Scientist: The target is a STAS/SEC14 domain-containing protein from Pseudomonadota: MTIELKPVKIDTGSPDEEGRLAFAGDRLVAVLVLLSDEHAEAGKWFLEAGFGKLNVRPEPVFRDLAEASRWIEAQLKRALF

The starting antibody Fv is: VH: QVQLVQSGAEVKKPGASVKVSCKGSGYNFAIEIMHWVRQAPGQRLEWIGEIYPGRGFIKYNQKFKGRVTLTVDISASTAYMELSSLRSEDTAVYYCARLVYDWDTKNSYLIWGQGTLVTVSS VL: DVVMTQSPLSLPVTPGEPASISCRSSQSLVSSNGKTKLNWYLQKPGQSPQLLIYGVSNRFSGVPDRFSGSGSGTDFTLKISRVEAEDVGVYYCMQHRQAPTTFGQGTKVEIK

The two are predicted to dock like this:
Amino acid sequence: MTIELKPVKIDTGSPDEEGRLAFAGDRLVAVLVLLSDEHAEAGKWFLEAGFGKLNVRPEPVFRDLAEASRWIEAQLKRALF
Amino acid sequence: QVQLVQSGAEVKKPGASVKVSCKGSGYNFAIEIMHWVRQAPGQRLEWIGEIYPGRGFIKYNQKFKGRVTLTVDISASTAYMELSSLRSEDTAVYYCARLVYDWDTKNSYLIWGQGTLVTVSS
Amino acid sequence: DVVMTQSPLSLPVTPGEPASISCRSSQSLVSSNGKTKLNWYLQKPGQSPQLLIYGVSNRFSGVPDRFSGSGSGTDFTLKISRVEAEDVGVYYCMQHRQAPTTFGQGTKVEIK
């Protein structure tokens, strides 16, 4: 299953506004947000929202979008059975 | 109005723990990073760490790793700093400070609480 | 860690005269968005730190215009054009370009 990431601006109320909508086919499965320069963890991607099996706690932080996509694919692969 | 109100002064013995509270009001507590900073008598300000209340991100100064725990209670708009295995050199005024982002200048700054004196003595 | 170095550490001044405080960082404080993560705080006797200047040169609301900040990269200056009695205290520069957030040693300004 291939995850497609679409750029979006997210109104978080903070400078963490750059985002990605993660799609599996025509289904939105997650929303990712880039952590701004105001964070000690700046430049990493946070799972702002995960739907269904991606609604996990604690919400993960990813070094980059490739890591985020691999994690999403892994979680959904478990769901397919 | 926006306020940060910290818990009162504490006197502790070596080896004990202390938990300082910081209640924020008048702003969106969940989306502003909370910093903790201390100042020993006659010393410079020393950063302890930061916590993002709504997302749970925490970063500690390595100097305090293993002894400090930062937590929040979102529903009470309150941040906590707990320091364990206290030593006499931990005697200091402990501050919480919220990180405010100015959208006009795209710069941020700290607004500080009143401070909490923690005294560690035998 | 980014080391912040202030000079002088003690600054006795005559009221009405100018004062200048230097702050130097061991690394550039310019972030990826082009902003410089350098702020100035004043700690008056018995009080918590209060913001004076943020982002090198932006004066915080209510701070008198006798306070000004300047600098770039690693070298920064806080100036008080005419020192008043209420300006006594310890002045700190602070970087928040990278963790750990670090402060200068402080410059104690007092009336001589």

Where do they meet?

Colleague: Mostly on acidic target loops, Thr12 to Glu17 and Asp37 to Glu41, beside strands carrying hydrophobic Leu35 and Phe46. Every structure and outcome here is a computed prediction, with nothing measured experimentally. Antibody residues carry VH or VL and are numbered sequentially along each chain; unprefixed residues are the target's.

Scientist: What about histidine in place of VL Lys37, with tyrosine in place of VL His96?

Colleague: That candidate scores below the start. The CDR-L1 lysine forms a salt bridge with Glu38, which the CDR-L3 histidine only grazes. After the swaps, no reliable complex emerges. Losing the positive charge may be responsible, but the two effects aren't separated.

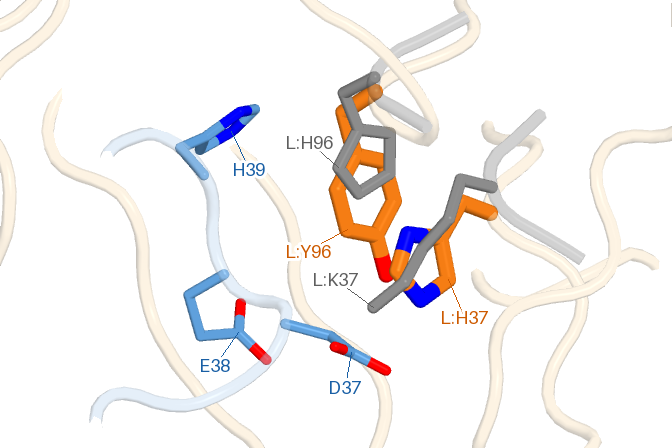
VL Lys37 to histidine and VL His96 to tyrosine near Asp37, Glu38 and His39, with old side chains gray, new ones orange and target residues blue. Throughout, dashed lines are the polar contacts of just the one model drawn; the description keeps to bonds found in a majority of the models.

Scientist: And histidine in place of VH Tyr52, in CDR-H2?

Colleague: It scores about level, so tyrosine stays. Histidine still rests against His39 but loses the hydrogen bond to Ser14, suggesting that bond is dispensable.

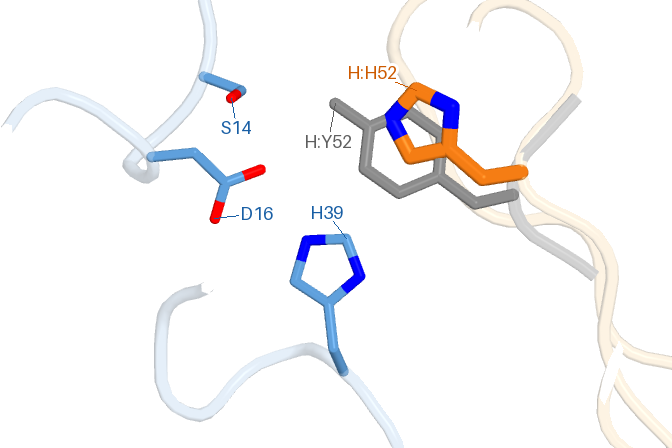
VH Tyr52 to histidine, near Ser14, Asp16 and His39.

Scientist: In CDR-H3, histidine in place of VH Leu99 and lysine in place of VH Ser108?

Colleague: The pair scores far below the start. Leucine lies against Glu38 and serine hydrogen-bonds to it, while the new arrangement is uncertain. Bulkier replacements may crowd that glutamate, despite lysine's complementary charge.

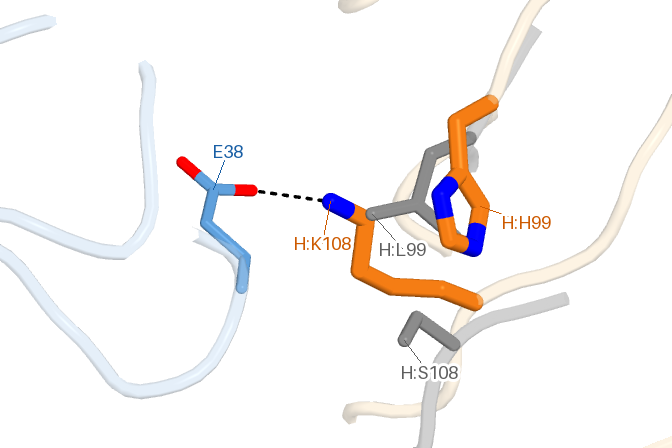
VH Leu99 to histidine and VH Ser108 to lysine, near Glu38.

Scientist: How does arginine in place of VH Glu50 fare?

Colleague: Far below the start. This CDR-H2 glutamate accepts a hydrogen bond from the Ala40 backbone. Arginine is longer and a donor, which may be why the antibody finds no convincing placement.

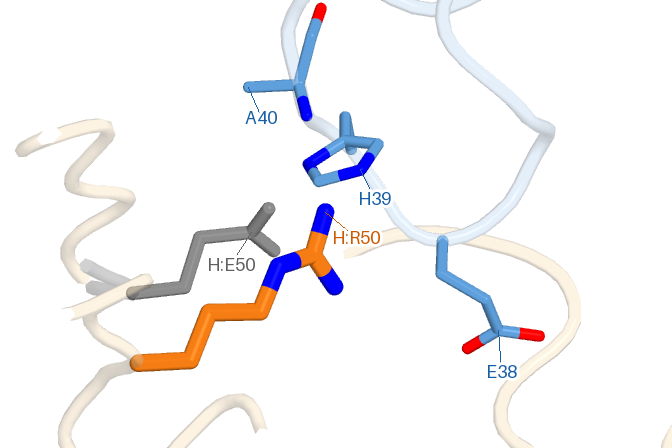
VH Glu50 to arginine, near Glu38, His39 and Ala40.

Scientist: Tyrosine in place of VH Trp103?

Colleague: That scores below the start. The CDR-H3 tryptophan covers Ser14, Pro15 and Glu17. With tyrosine the docking is uncertain; perhaps a single ring covers too little of that loop.

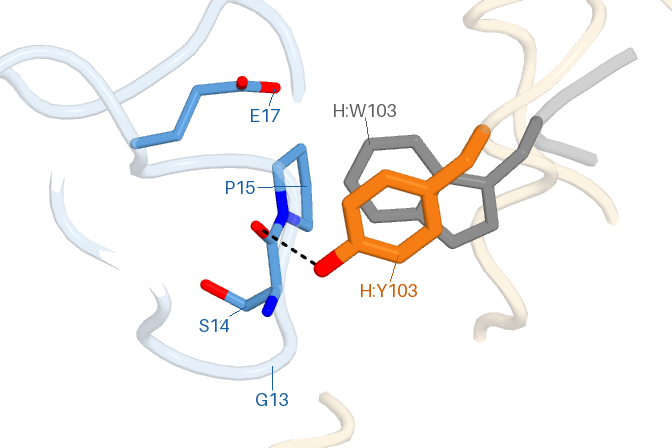
VH Trp103 to tyrosine, near Ser14, Pro15 and Glu17.

Scientist: What about aspartate in place of VL Lys37?

Colleague: It falls far below the start, with no dependable structure. An acid replaces Glu38's salt-bridge partner, so repulsion is a likely cause.

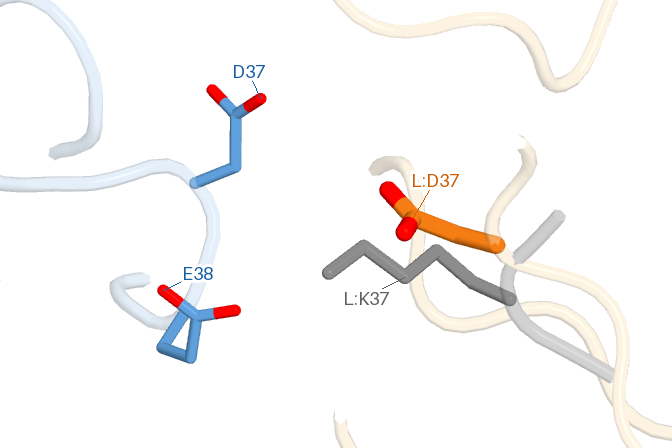
VL Lys37 to aspartate, near Asp37 and Glu38.

Scientist: Glutamine in place of VH Tyr52, with lysine in place of VL Asn33?

Colleague: This scores above the start and becomes the working design. Glutamine hydrogen-bonds to His39, replacing tyrosine's packing there and its bond to Ser14. In CDR-L1, a backbone hydrogen bond with Asp37 gives way to lysine lying against Asp37 and forming a salt bridge with Glu18. Both suit a polar, acidic surface, and either could supply the gain.

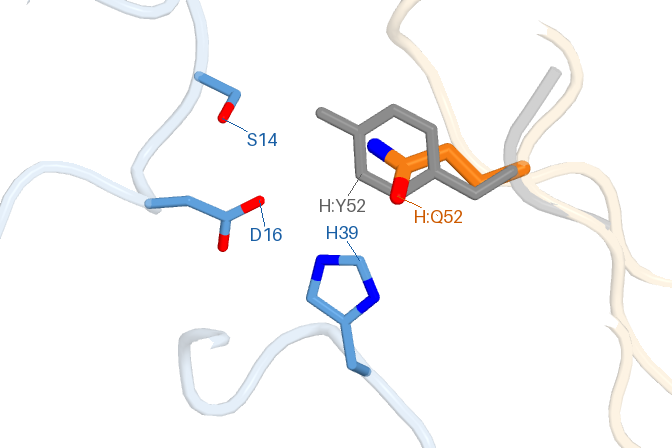
VH Tyr52 to glutamine, near Ser14, Asp16 and His39.

Scientist: And asparagine in place of VH Trp103, with glycine in place of VL Lys33?

Colleague: Together they score below the working design. Asparagine keeps none of tryptophan's steady contacts around Pro15, while glycine loses the Glu18 bridge and only brushes Asp37. Either loss could matter.

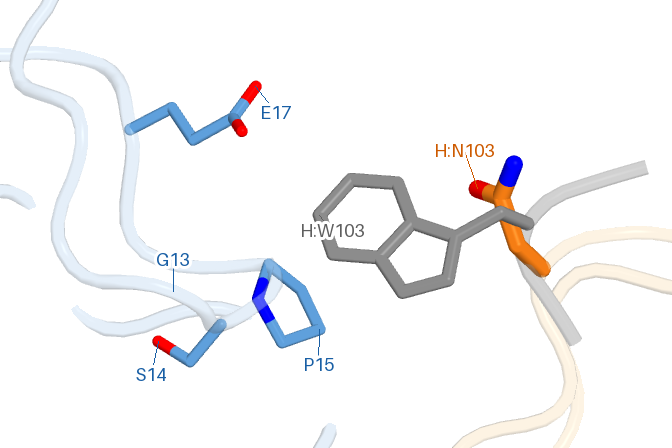
VH Trp103 to asparagine, near Ser14, Pro15 and Glu17.

Scientist: What does arginine in place of VH Glu50 do in this working design?

Colleague: Again the candidate scores far below. Glutamate here both touches Ala40 and bonds to its backbone, whereas arginine leaves the complex unresolved. Getting this result in both backgrounds suggests a local mismatch of size or charge.

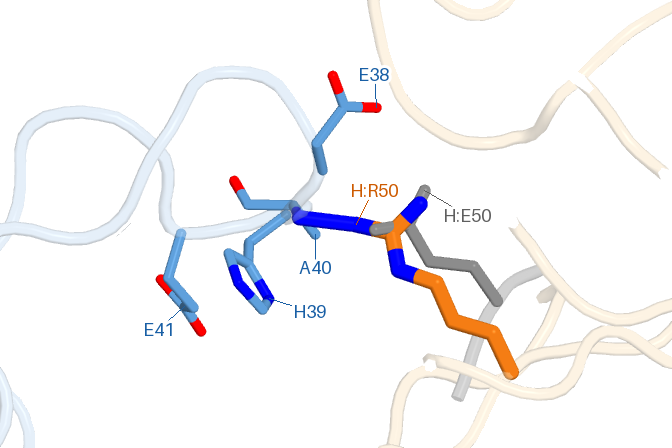
VH Glu50 to arginine, near His39, Ala40 and Glu41.

Scientist: In CDR-H2, alanine in place of VH Phe57 and tryptophan in place of VH Lys59?

Colleague: They score roughly even with the working design and aren't kept. Alanine gives up phenylalanine's contacts with Leu35, His39, Phe46 and Val61. Tryptophan retains lysine's contact with Ala40 and adds Glu41. A gain might offset a loss, or the phenyl ring may contribute little.

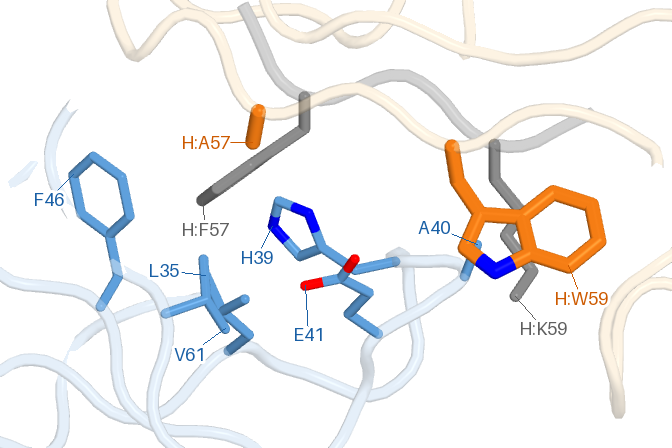
VH Phe57 to alanine and VH Lys59 to tryptophan, near Leu35, Ala40, Glu41 and Phe46.

Scientist: Isoleucine in place of VH Lys59, plus methionine in place of VH Tyr101?

Colleague: That combination scores far below the working design. Lysine meets Ala40, and the CDR-H3 tyrosine spans both loops at Pro15 and Glu38; their replacements can't be placed reliably. Losing that spanning ring is a plausible cause, though isoleucine may also hurt.

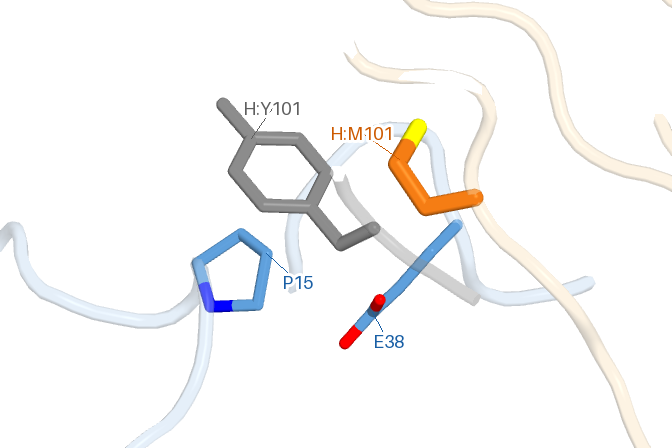
VH Tyr101 to methionine, near Pro15 and Glu38.

Scientist: How about arginine in place of VL His96?

Colleague: The score is essentially unchanged, and histidine stays. Where histidine hardly reaches Glu38, arginine forms a salt bridge with it and hydrogen-bonds to its backbone. These attractive contacts don't explain the flat result.

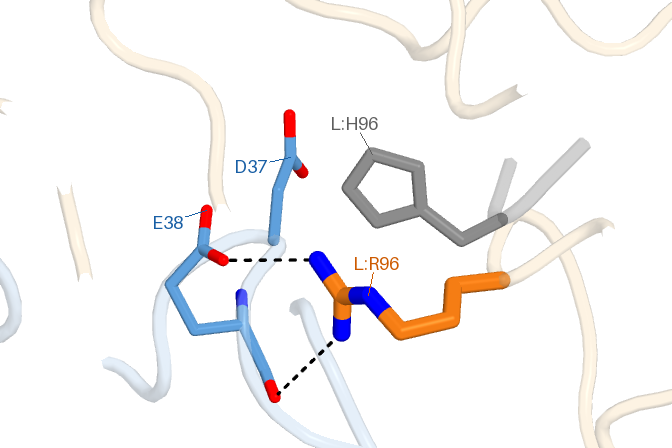
VL His96 to arginine, near Asp37 and Glu38.

Scientist: Methionine in place of VH Phe57?

Colleague: It scores above the working design and is carried forward. Methionine keeps the contacts with Leu35, His39 and Phe46 but drops Val61. A slimmer nonpolar side chain may fit this hydrophobic patch more comfortably than a rigid ring.

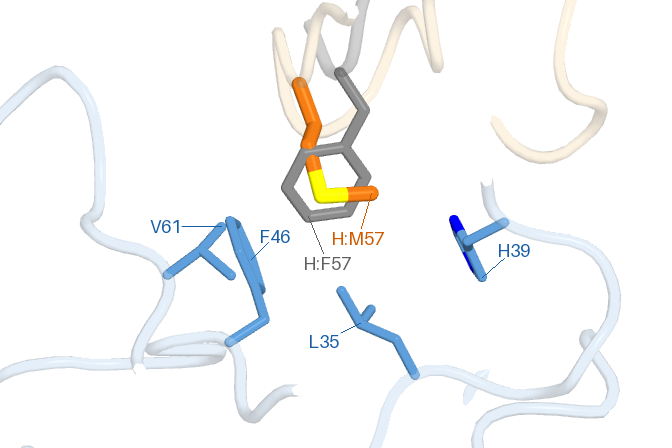
VH Phe57 to methionine, near Leu35, His39, Phe46 and Val61.

Scientist: And proline in place of VL His96?

Colleague: About level, so it isn't adopted. Histidine now just skims Asp37, and proline makes no lasting target contact. With arginine also neutral, this position seems tolerant.

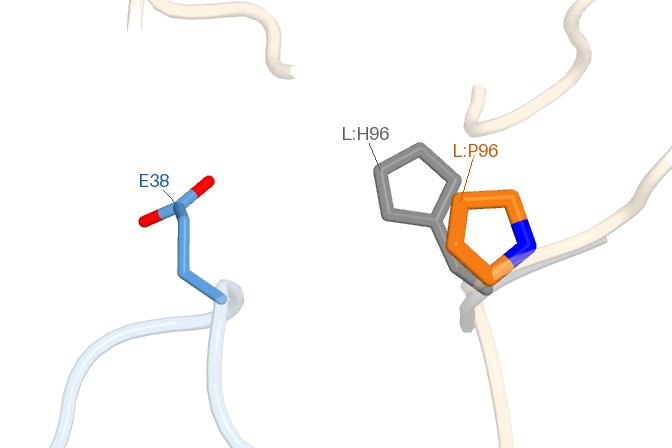
VL His96 to proline, near Glu38.

Scientist: What about isoleucine in place of VH Met57?

Colleague: This candidate scores above the methionine version and becomes the working design. It lets go of His39 while staying against Leu35 and Phe46. A compact, branched side chain may match those two better, so fit seems to matter more than reach.

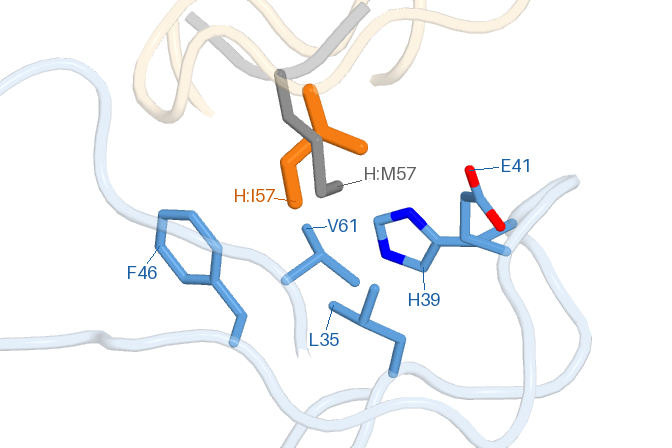
VH Met57 to isoleucine, near Leu35, His39 and Phe46.

Scientist: Glutamate in place of VL Lys37?

Colleague: That scores far below the working design. Lysine lies against Asp37 and pairs with Glu38; glutamate loses the pairing and brings negative charge close to Asp37. Repulsion would fit both this and the aspartate result.

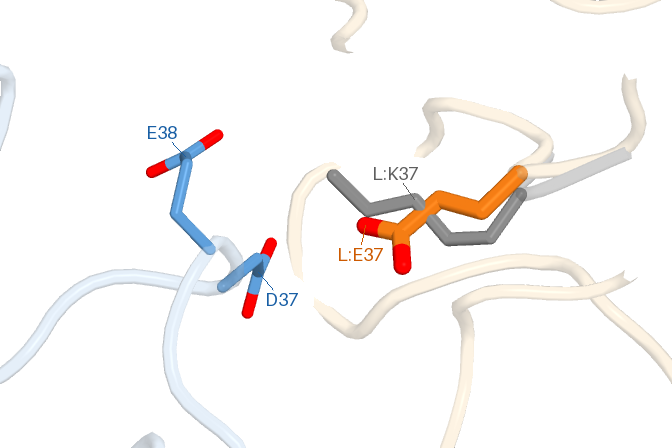
VL Lys37 to glutamate, near Asp37 and Glu38.

Scientist: Which design ranks highest overall?

Colleague: The one carrying VH Gln52, VH Ile57 and VL Lys33. It scores far above the start, with a confidently predicted interface: VH: QVQLVQSGAEVKKPGASVKVSCKGSGYNFAIEIMHWVRQAPGQRLEWIGEIQPGRGIIKYNQKFKGRVTLTVDISASTAYMELSSLRSEDTAVYYCARLVYDWDTKNSYLIWGQGTLVTVSS VL: DVVMTQSPLSLPVTPGEPASISCRSSQSLVSSKGKTKLNWYLQKPGQSPQLLIYGVSNRFSGVPDRFSGSGSGTDFTLKISRVEAEDVGVYYCMQHRQAPTTFGQGTKVEIK

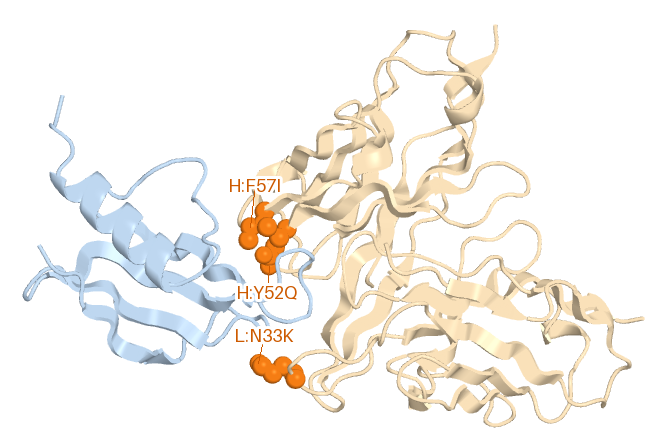
The whole final complex, with the target pale blue, the antibody pale orange and side chains that differ from the start as orange spheres.

Scientist: So what does this target want from a binder?

Colleague: The predictions favor a positive charge at VL 37 beside Asp37 and Glu38, a hydrogen-bond acceptor like VH Glu50 for the Ala40 backbone, and the broad ring of VH Trp103 over Pro15. Against Leu35 and Phe46, they favor an aliphatic side chain at VH 57, with isoleucine above methionine and methionine above phenylalanine.

Other preferences rest on paired swaps. The predictions support keeping nonpolar VH Leu99, aromatic VH Tyr101 and small, polar VH Ser108 around Glu38. They also favor VH Gln52 together with VL Lys33, although neither is among the final design's steady contacts.

For predicted binding, avoid acids at VL 37, arginine at VH 50 and smaller side chains at VH 103. Positive charge needs the right location even on this acidic site, and an extra salt bridge from VL 96 brings no computed gain.